# Side-chain recognition between a minibinder and IMP dehydrogenase

The target is inosine 5'-monophosphate dehydrogenase from Myxococcota, possibly a single domain of it: MPDLIPVRQYMSALPETIDEDLSLGDAKDRMYALDVRHLPVLREGRLIGILSQRDVAVAESLAQVELAEISVRQVMTQVPFTCGPNAHVEAVAREMAEHRYGSAIVVEPGHPTRVLGVFTTTDALRALAEIVDGLMGKN

The starting binder has 80 residues: SVSVKEVKKLLKKFFNLEISKEELKKKLQEKFPGKSPLEIARELVKANPNDKKFLFQVALALKKAFPIEDPKALVKAMKQ

The predicted pose of the binder on its target:
């Protein structure tokens, strides 16, 4: 039987985060520079949301003002999907697919505002492809 | 008629996470009884056409609070 694999094994640990008052323009530039499509958003160090590349695109289609004048808080998804680091990849991936979540923010158990990582659909695809291929090591 | 100041106060609460999108929808429906999201957008553009930051916030709030069948119509309504 394949072992149950925790999301911490495939997540991006200690991710870059952004403050809620960062401008959307700067947030977009950070996504590009870091080659990420999701950034956890913090208020005074505590998780309050997630900004996705899709959120930025929607805001750009609606905006008639400079992106520098728009804050991340205005654009972000306010209730992000979260899980613990020991949550199983299969269960998390299933929930992401069912609800069309692009990522899960991995938070410390008992401390739901403390970000440990980001687990994306790309991470889930890697994990599941490795499981399906049976290429996991035997050592 | 609905005061732009009242809507600005409501949107400030929403974007500061003081109210949920469900409460936002309810309060907008109370302020604009019987009106669709597009009708609400058009009224607010008409009432305050030059405040582009406010109108951007209106568009985001409507898109988050209401299922919008035609997002292009919302964009067009906000840009006049």
């Amino acid at each position: 039987m394949p072992d149950l694999i925790p999301v911490r094994q495939y997540m991006s640990a200690l991710p870059e985060t952004i403050d809620e008052d960062l401008s959307l323009g700067d947030a977009k530039d950070r996504m590009y520079a870091l080659d990420v499509r999701h950034l956890p958003v913090l208020r005074e160090g505590r998780l309050i949301g997630i900004l996705s590349q899709r959120d930025v695109a929607v805001a750009e289609s609606l905006a008639q003002v400079e992106l520098a004048e728009i804050s991340v808080r205005q654009v972000m998804t306010q209730v992000p999907f979260t899980c613990g680091p020991n949550a199983h990849v299969e269960a998390v991936a299933r929930e992401m697919a069912e609800h069309r979540y692009g990522s899960a923010i991995v938070v410390e158990p008992g401390h739901p505002t403390r970000v440990l990582g980001v687990f994306t659909t790309t991470d889930a695809l890697r994990a599941l492809a490795e499981i399906v291929d049976g290429l996991m090591g035997k050592n | 008629s609905v005061s732009v100041k009242e809507v600005k106060k409501l949107l400030k609460k929403f974007f500061n996470l003081e109210i949920s999108k469900e409460e936002l929808k309810k309060k907008l429906q109370e302020k604009f009884p019987g009106k669709s999201p597009l009708e609400i957008a058009r009224e607010l553009v008409k009432a305050n056409p030059n405040d582009k930051k406010f109108l951007f916030q209106v568009a985001l709030a409507l898109k988050k609070a209401f299922p919008i069948e035609d997002p292009k119509a919302l964009v067009k309504a906000m840009k006049q």

The target offers a hydrophobic, largely helical patch formed by Val58, Ala59, Leu62, Ala63, Ile70 and Val75, with polar Arg54, Gln64, Glu69 and Gln74 nearby. The binder covers it with helices 4 and 5. Its helix 1 and the following loop meet a second target surface, made of Arg43, Ile48, Arg73, Met76 and Gln78.

All structures and outcomes here are computed predictions, with no laboratory measurement behind them. Each trial mutates the incumbent, the best design so far, and is judged against it.

## 1. Lys52His/Ala59Tyr/Val75Ile

Binder Lys52 rests against target Gln64, while the binder's Ala59 and Val75 both touch target Leu62. Mutating all three brings a large predicted loss. The variant cannot be placed reliably, so crowding by the tyrosine is only one possible explanation.

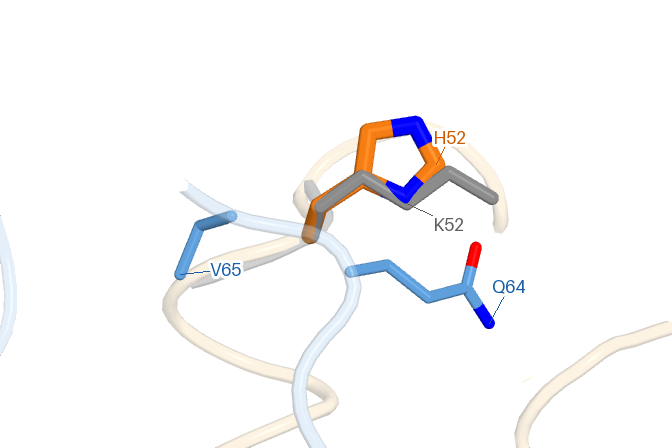
Lys52His, overlaid on the incumbent's pose near target Gln64 and Val65, with the old side chain gray, the new one orange and target residues blue. Dashes in these pictures mark polar contacts in a single prediction; only those that persist from model to model count as bonds in the text.

## 2. Ala59Leu/Lys79Thr

Binder Ala59, on target Leu62, now changes along with Lys79, which grazes target Gln64 from helix 5. The variant is predicted to bind much more weakly. No dependable pose emerges to show which mutation is responsible.

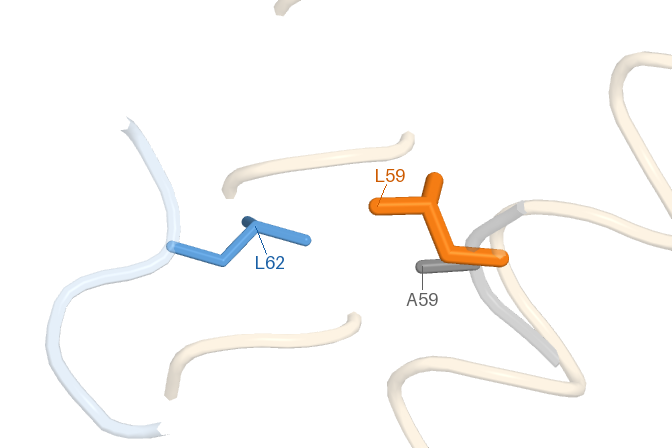
Ala59Leu beside target Leu62.

## 3. Phe15Gln/Phe56Ile

Binder Phe15 lies against target Gln74, and Phe56 sits among target Ala59, Leu62, Ala63 and Ile70. Replacing both rings is computed to be unfavorable. Reduced hydrophobic surface is a plausible cause, although the new arrangement is uncertain.

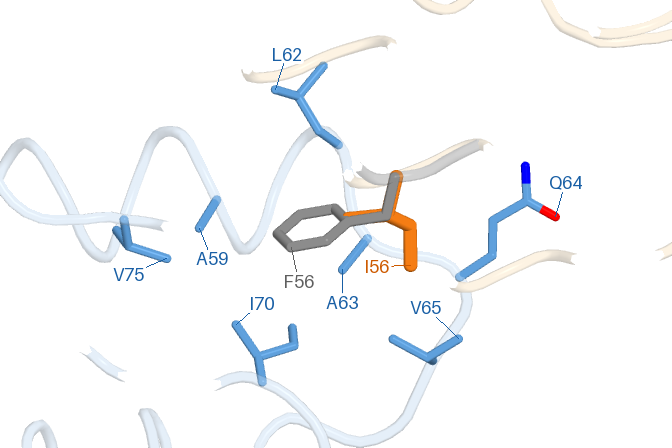
Phe56Ile, overlaid on the incumbent's pose among target Ala59, Leu62, Ala63 and Ile70.

## 4. Lys63Ile

Lys63, on binder helix 4, leans on target Val58. With isoleucine there, the design is predicted to bind much more tightly and becomes the incumbent.

Ile63 meets target Leu62, and binder Leu17 gains contact with target Arg73. A nonpolar side chain probably suits this patch because it avoids the cost of partly withdrawing a charge from water.

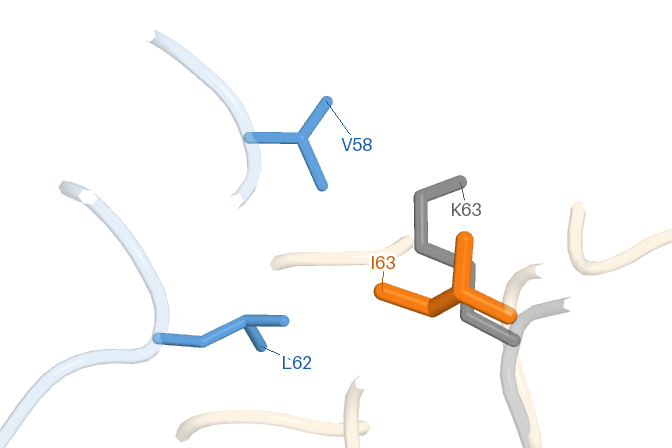
Lys63Ile with target Val58 and Leu62.

## 5. Leu17Ala

From the binder's loop, Leu17 reaches target Ile48, Arg73, Met76 and Gln78. The predicted effect of shortening it is strongly negative.

Alanine retains only the Gln78 contact. Binder Phe14 also stops packing against target Gln78, and Phe15 loses a backbone hydrogen bond to target Arg73. Leucine appears both to fill this surface and to steady the end of helix 1.

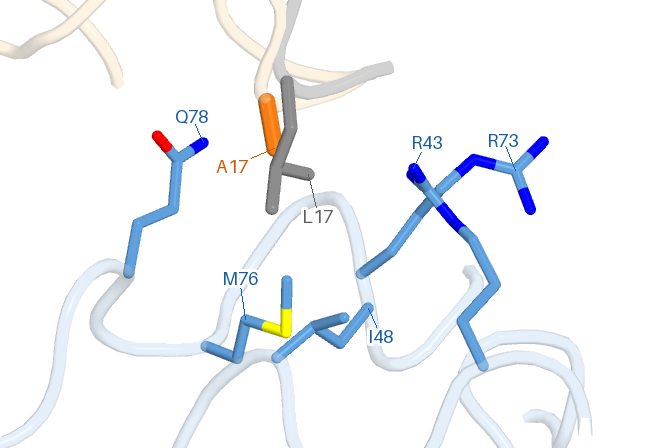
Leu17Ala among target Ile48, Arg73, Met76 and Gln78.

## 6. Phe14Glu/Asn16Arg/Ile63Val

Binder Phe14 contacts target Gln78, Asn16 hydrogen-bonds to target Arg43 and Arg73, and Ile63 touches target Leu62. A large predicted loss follows, with no trustworthy pose. Placing an arginine near two target arginines may cause repulsion, but the three effects cannot be separated.

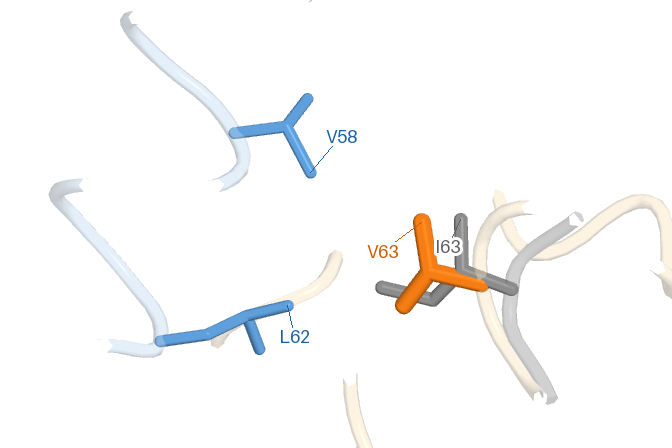
Ile63Val near target Val58 and Leu62.

## 7. Leu55His/Ile63Tyr

On binder helix 4, Leu55 has no lasting target contact, and Ile63 rests on target Leu62. The pair of mutations is computed to be favorable, and both are carried forward.

Tyr63 covers target Val58 and hydrogen-bonds to target Arg54, while His55 brushes target Gln64. Binder Gln57 gains a hydrogen bond to target Gln74, and binder Pro71 meets target Leu62. Tyrosine plausibly suits the border of a hydrophobic patch, offering both a ring and a hydroxyl, though His55 may contribute.

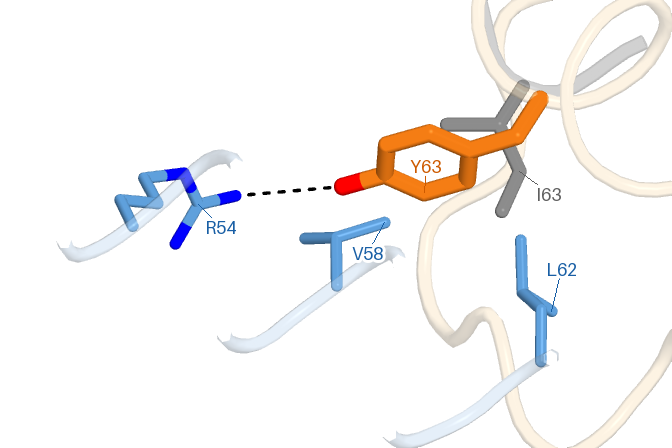
Ile63Tyr with target Arg54, Val58 and Leu62.

## 8. Phe14Asp/Phe15Ile/Phe56Tyr

Three binder rings change: Phe14 on target Gln78, Phe15 on target Gln74, and Phe56 in the hydrophobic patch. Predicted binding is much weaker.

Asp14 scarcely reaches Gln78 and lacks the former backbone hydrogen bond to it. Ile15 stays engaged, but Tyr56 loses target Ala59. Both the missing ring at 14 and a hydroxyl in nonpolar surroundings at 56 could be costly.

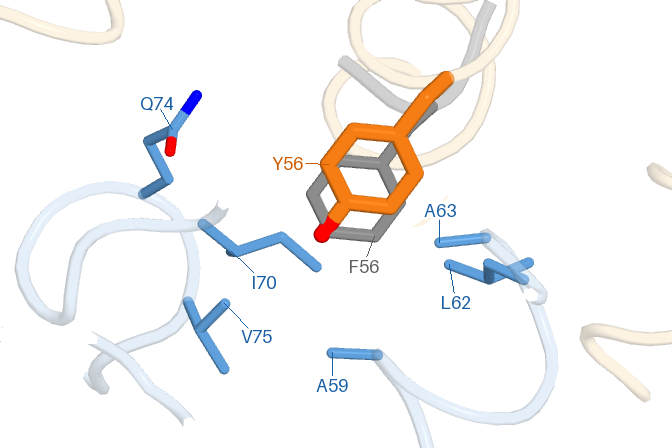
Phe56Tyr among target Ala59, Leu62, Ala63 and Ile70.

## 9. Phe15Ile/Phe56Leu

Binder Phe15 touches target Gln74 and makes a backbone hydrogen bond to target Arg73, while Phe56 spans the hydrophobic patch. These aliphatic replacements give a predicted loss.

Ile15 touches both partners but loses the hydrogen bond, and Leu56 falls short of target Ala59. A new salt bridge from binder Lys53 to target Glu69 apparently does not compensate. The phenylalanines may simply fit better.

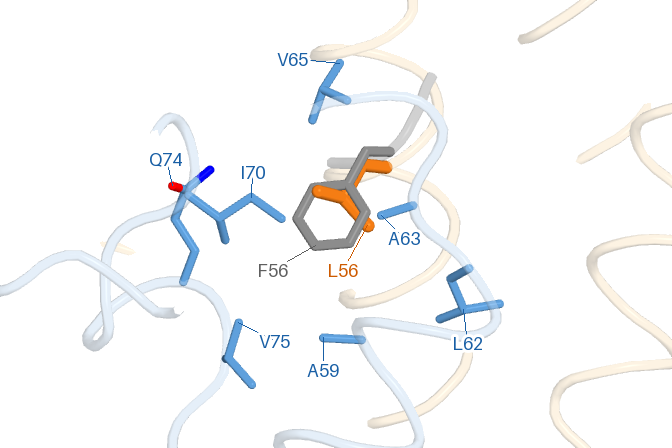
Phe56Leu facing target Ala59, Leu62, Ala63 and Ile70.

## 10. Lys21Glu

Lys21, on binder helix 2, makes no persistent contact with the target. Reversing its charge leaves predicted binding essentially unchanged, and the incumbent stands. Glutamate finds no partner either, which probably explains the indifference.

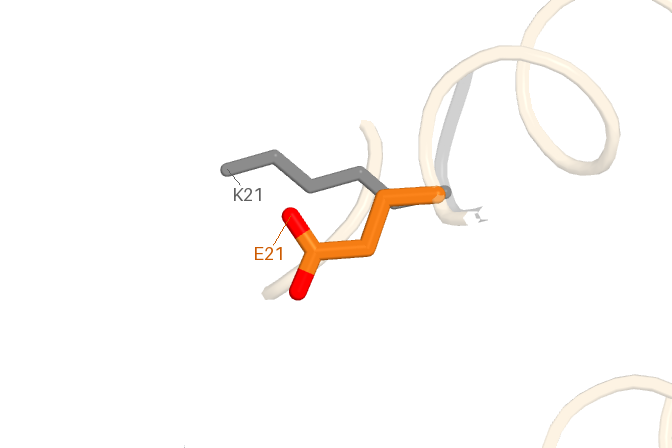
Lys21Glu, with no target residue close enough to draw.

## 11. Lys9Glu/His55Leu/Tyr63Lys

Binder Lys9 has no regular target partner, His55 grazes target Gln64, and Tyr63 engages target Arg54 and Val58. The combination is computed to be highly unfavorable.

Neither Glu9 nor Leu55 holds a contact. Lys63 keeps Val58 without the Arg54 hydrogen bond, and binder Pro71 leaves target Leu62. Positions 55 and 63 are back to their starting residues, which likely undoes the earlier gains.

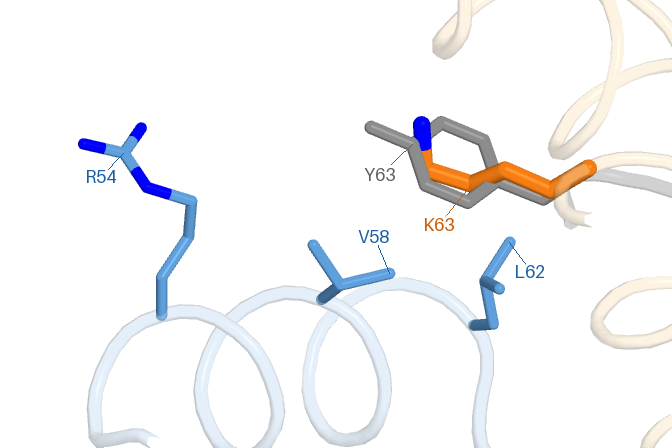
Tyr63Lys beside target Arg54, Val58 and Leu62.

## 12. Ile19Gln/Lys53Met/Ala59Met

In the binder, Ile19 skims target Gln78, Lys53 skims target Val65, and Ala59 touches target Leu62. The result is a predicted gain, and all three mutations enter the incumbent.

Met53 lies along target Val65 and Glu69, Met59 spans target Leu62 and Gln64, and Gln19 stays marginal. Broader packing seems to outweigh the hydrogen bonds lost by binder Lys52 and Gln57. Unbranched, flexible methionine may fit position 59 more easily than tyrosine or leucine, although none is tested alone.

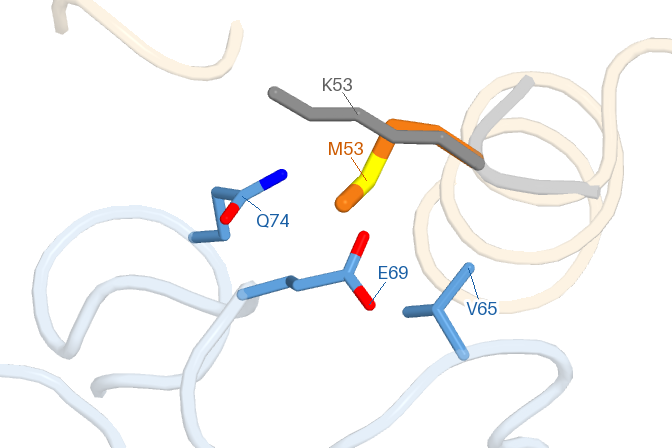
Lys53Met with target Val65, Glu69 and Gln74.

## 13. Tyr63Leu/Lys64Thr/Val75Thr

Binder Tyr63 hydrogen-bonds to target Arg54, and Lys64 to the backbone of target Val75 and Met76. The binder's own Val75 touches target Leu62. Changing all three has a strongly negative predicted effect.

Leu63 shifts to target Leu62, Thr64 loses steady contact, and Thr75 only brushes the surface. Threonine is probably too short to reach the backbone carbonyls available to lysine.

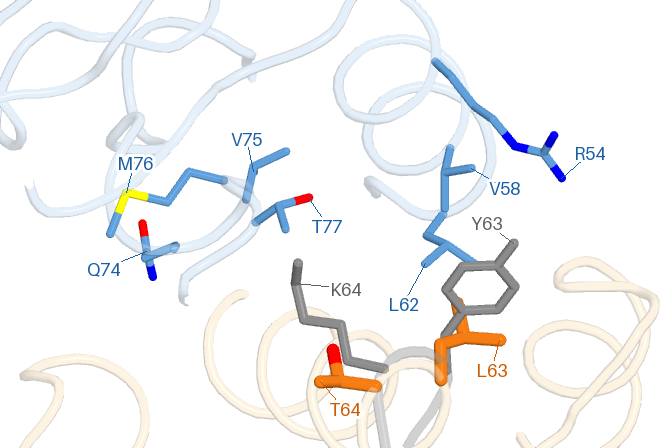
Lys64Thr and Tyr63Leu with target Arg54, Val58, Leu62, Val75 and Met76.

## 14. Asn16His

Binder Asn16 makes a backbone hydrogen bond to target Arg43 and a further hydrogen bond to target Arg73. Histidine is computed to be about neutral and is not adopted. It preserves both bonds, and its added packing against Arg73 may offset the contact that binder Leu17 loses there.

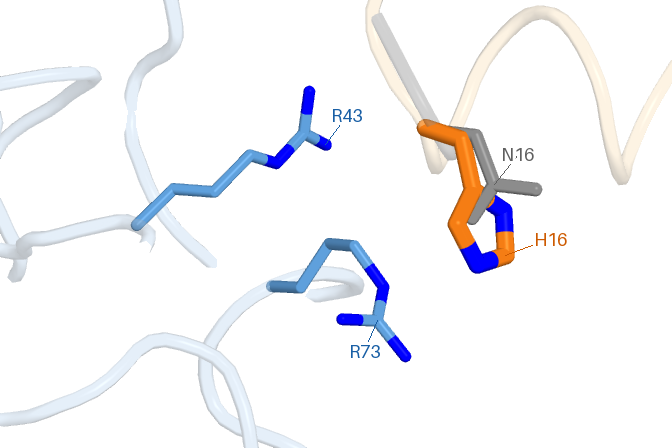
Asn16His near target Arg43 and Arg73.

## 15. Asn16Glu/Leu17Gly/Tyr63Lys

Binder Asn16 and Leu17 engage the surface around target Arg73, while Tyr63 pairs with target Arg54. This variant is predicted to bind more weakly.

Glu16 keeps only the backbone bond to target Arg43, Gly17 gives up nearly all of leucine's contacts, and Lys63 brings a positive charge close to Arg54. Lost packing and repulsion could both contribute.

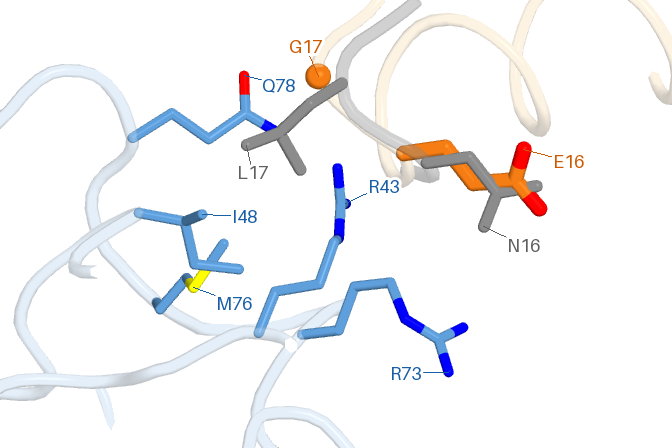
Leu17Gly and Asn16Glu with target Arg43, Ile48, Arg73, Met76 and Gln78.

## 16. Tyr63Leu

Binder Tyr63, the partner of target Arg54 and Val58, now changes alone. The predicted effect is negative.

Leucine contacts target Leu62 instead and cannot form the hydrogen bond, suggesting that tyrosine supplies more than hydrophobicity. The larger loss in trial 13 implies an additional cost from one or both threonines.

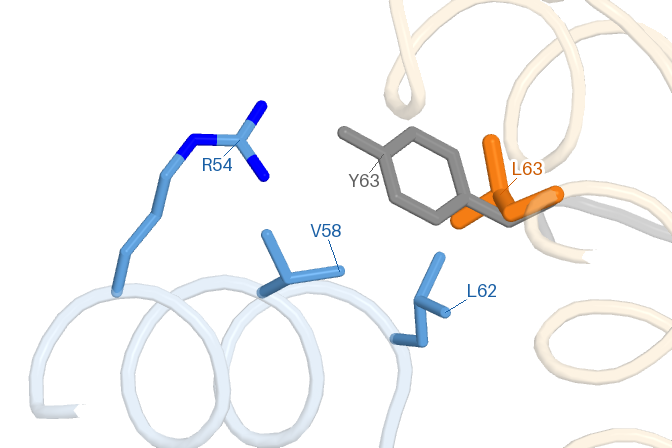
Tyr63Leu beside target Arg54, Val58 and Leu62.

## 17. Asn16Asp/Leu17Ile/Gln19Ile

Binder Asn16 bonds to target Arg43 and Arg73, Leu17 fills the adjoining surface, and Gln19 grazes target Gln78. Predicted binding hardly changes, so the incumbent remains.

Asp16 forms a salt bridge with Arg73. Ile17 loses that residue but retains target Ile48, Met76 and Gln78, and Ile19 stays peripheral. Keeping a bulky aliphatic group at 17 probably preserves the essential fit.

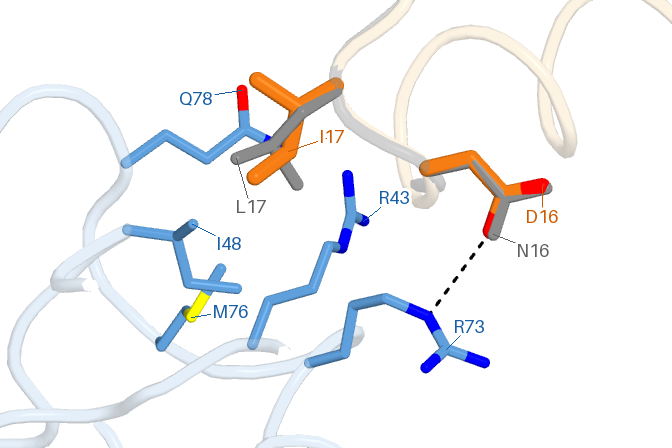
Leu17Ile and Asn16Asp with target Arg43, Ile48, Arg73, Met76 and Gln78.

## What the target wants from a binder

The best design is that of trial 12, predicted to bind much more tightly than the start. It carries Ile19Gln/Lys53Met/Leu55His/Ala59Met/Lys63Tyr.

Its sequence: SVSVKEVKKLLKKFFNLEQSKEELKKKLQEKFPGKSPLEIARELVKANPNDKMFHFQVMLALYKAFPIEDPKALVKAMKQ

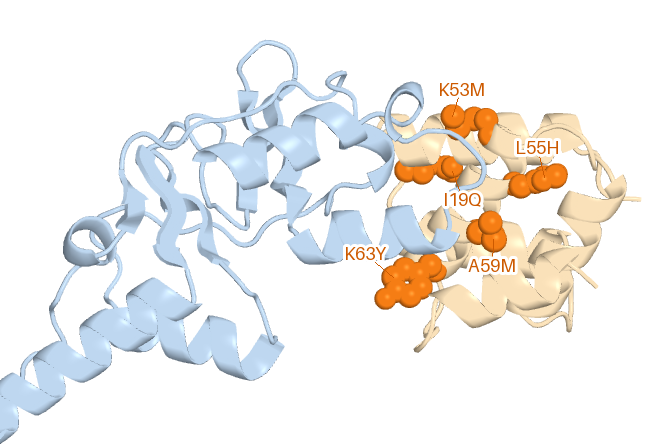
The final complex, with the target pale blue, the binder pale orange and side chains that differ from the start as orange spheres.

The clearest evidence concerns binder positions 17 and 63. At 17, the predictions favor a large aliphatic side chain against target Ile48, Met76 and Gln78. At 63, they favor an uncharged residue that packs well, especially tyrosine, which covers target Val58 while hydrogen-bonding to target Arg54.

Combined mutations give less direct support for phenylalanines at binder positions 14, 15 and 56, flexible methionines at 53 and 59, and a lysine at 64 that reaches the target backbone. Position 16 accepts asparagine, histidine or aspartate, each engaging target Arg73, and position 21 tolerates charge reversal.

The predictions argue against shortening binder residue 17 or placing lysine at 63. More tentatively, they disfavor replacing the interface phenylalanines or putting short polar side chains at binder positions 64 and 75.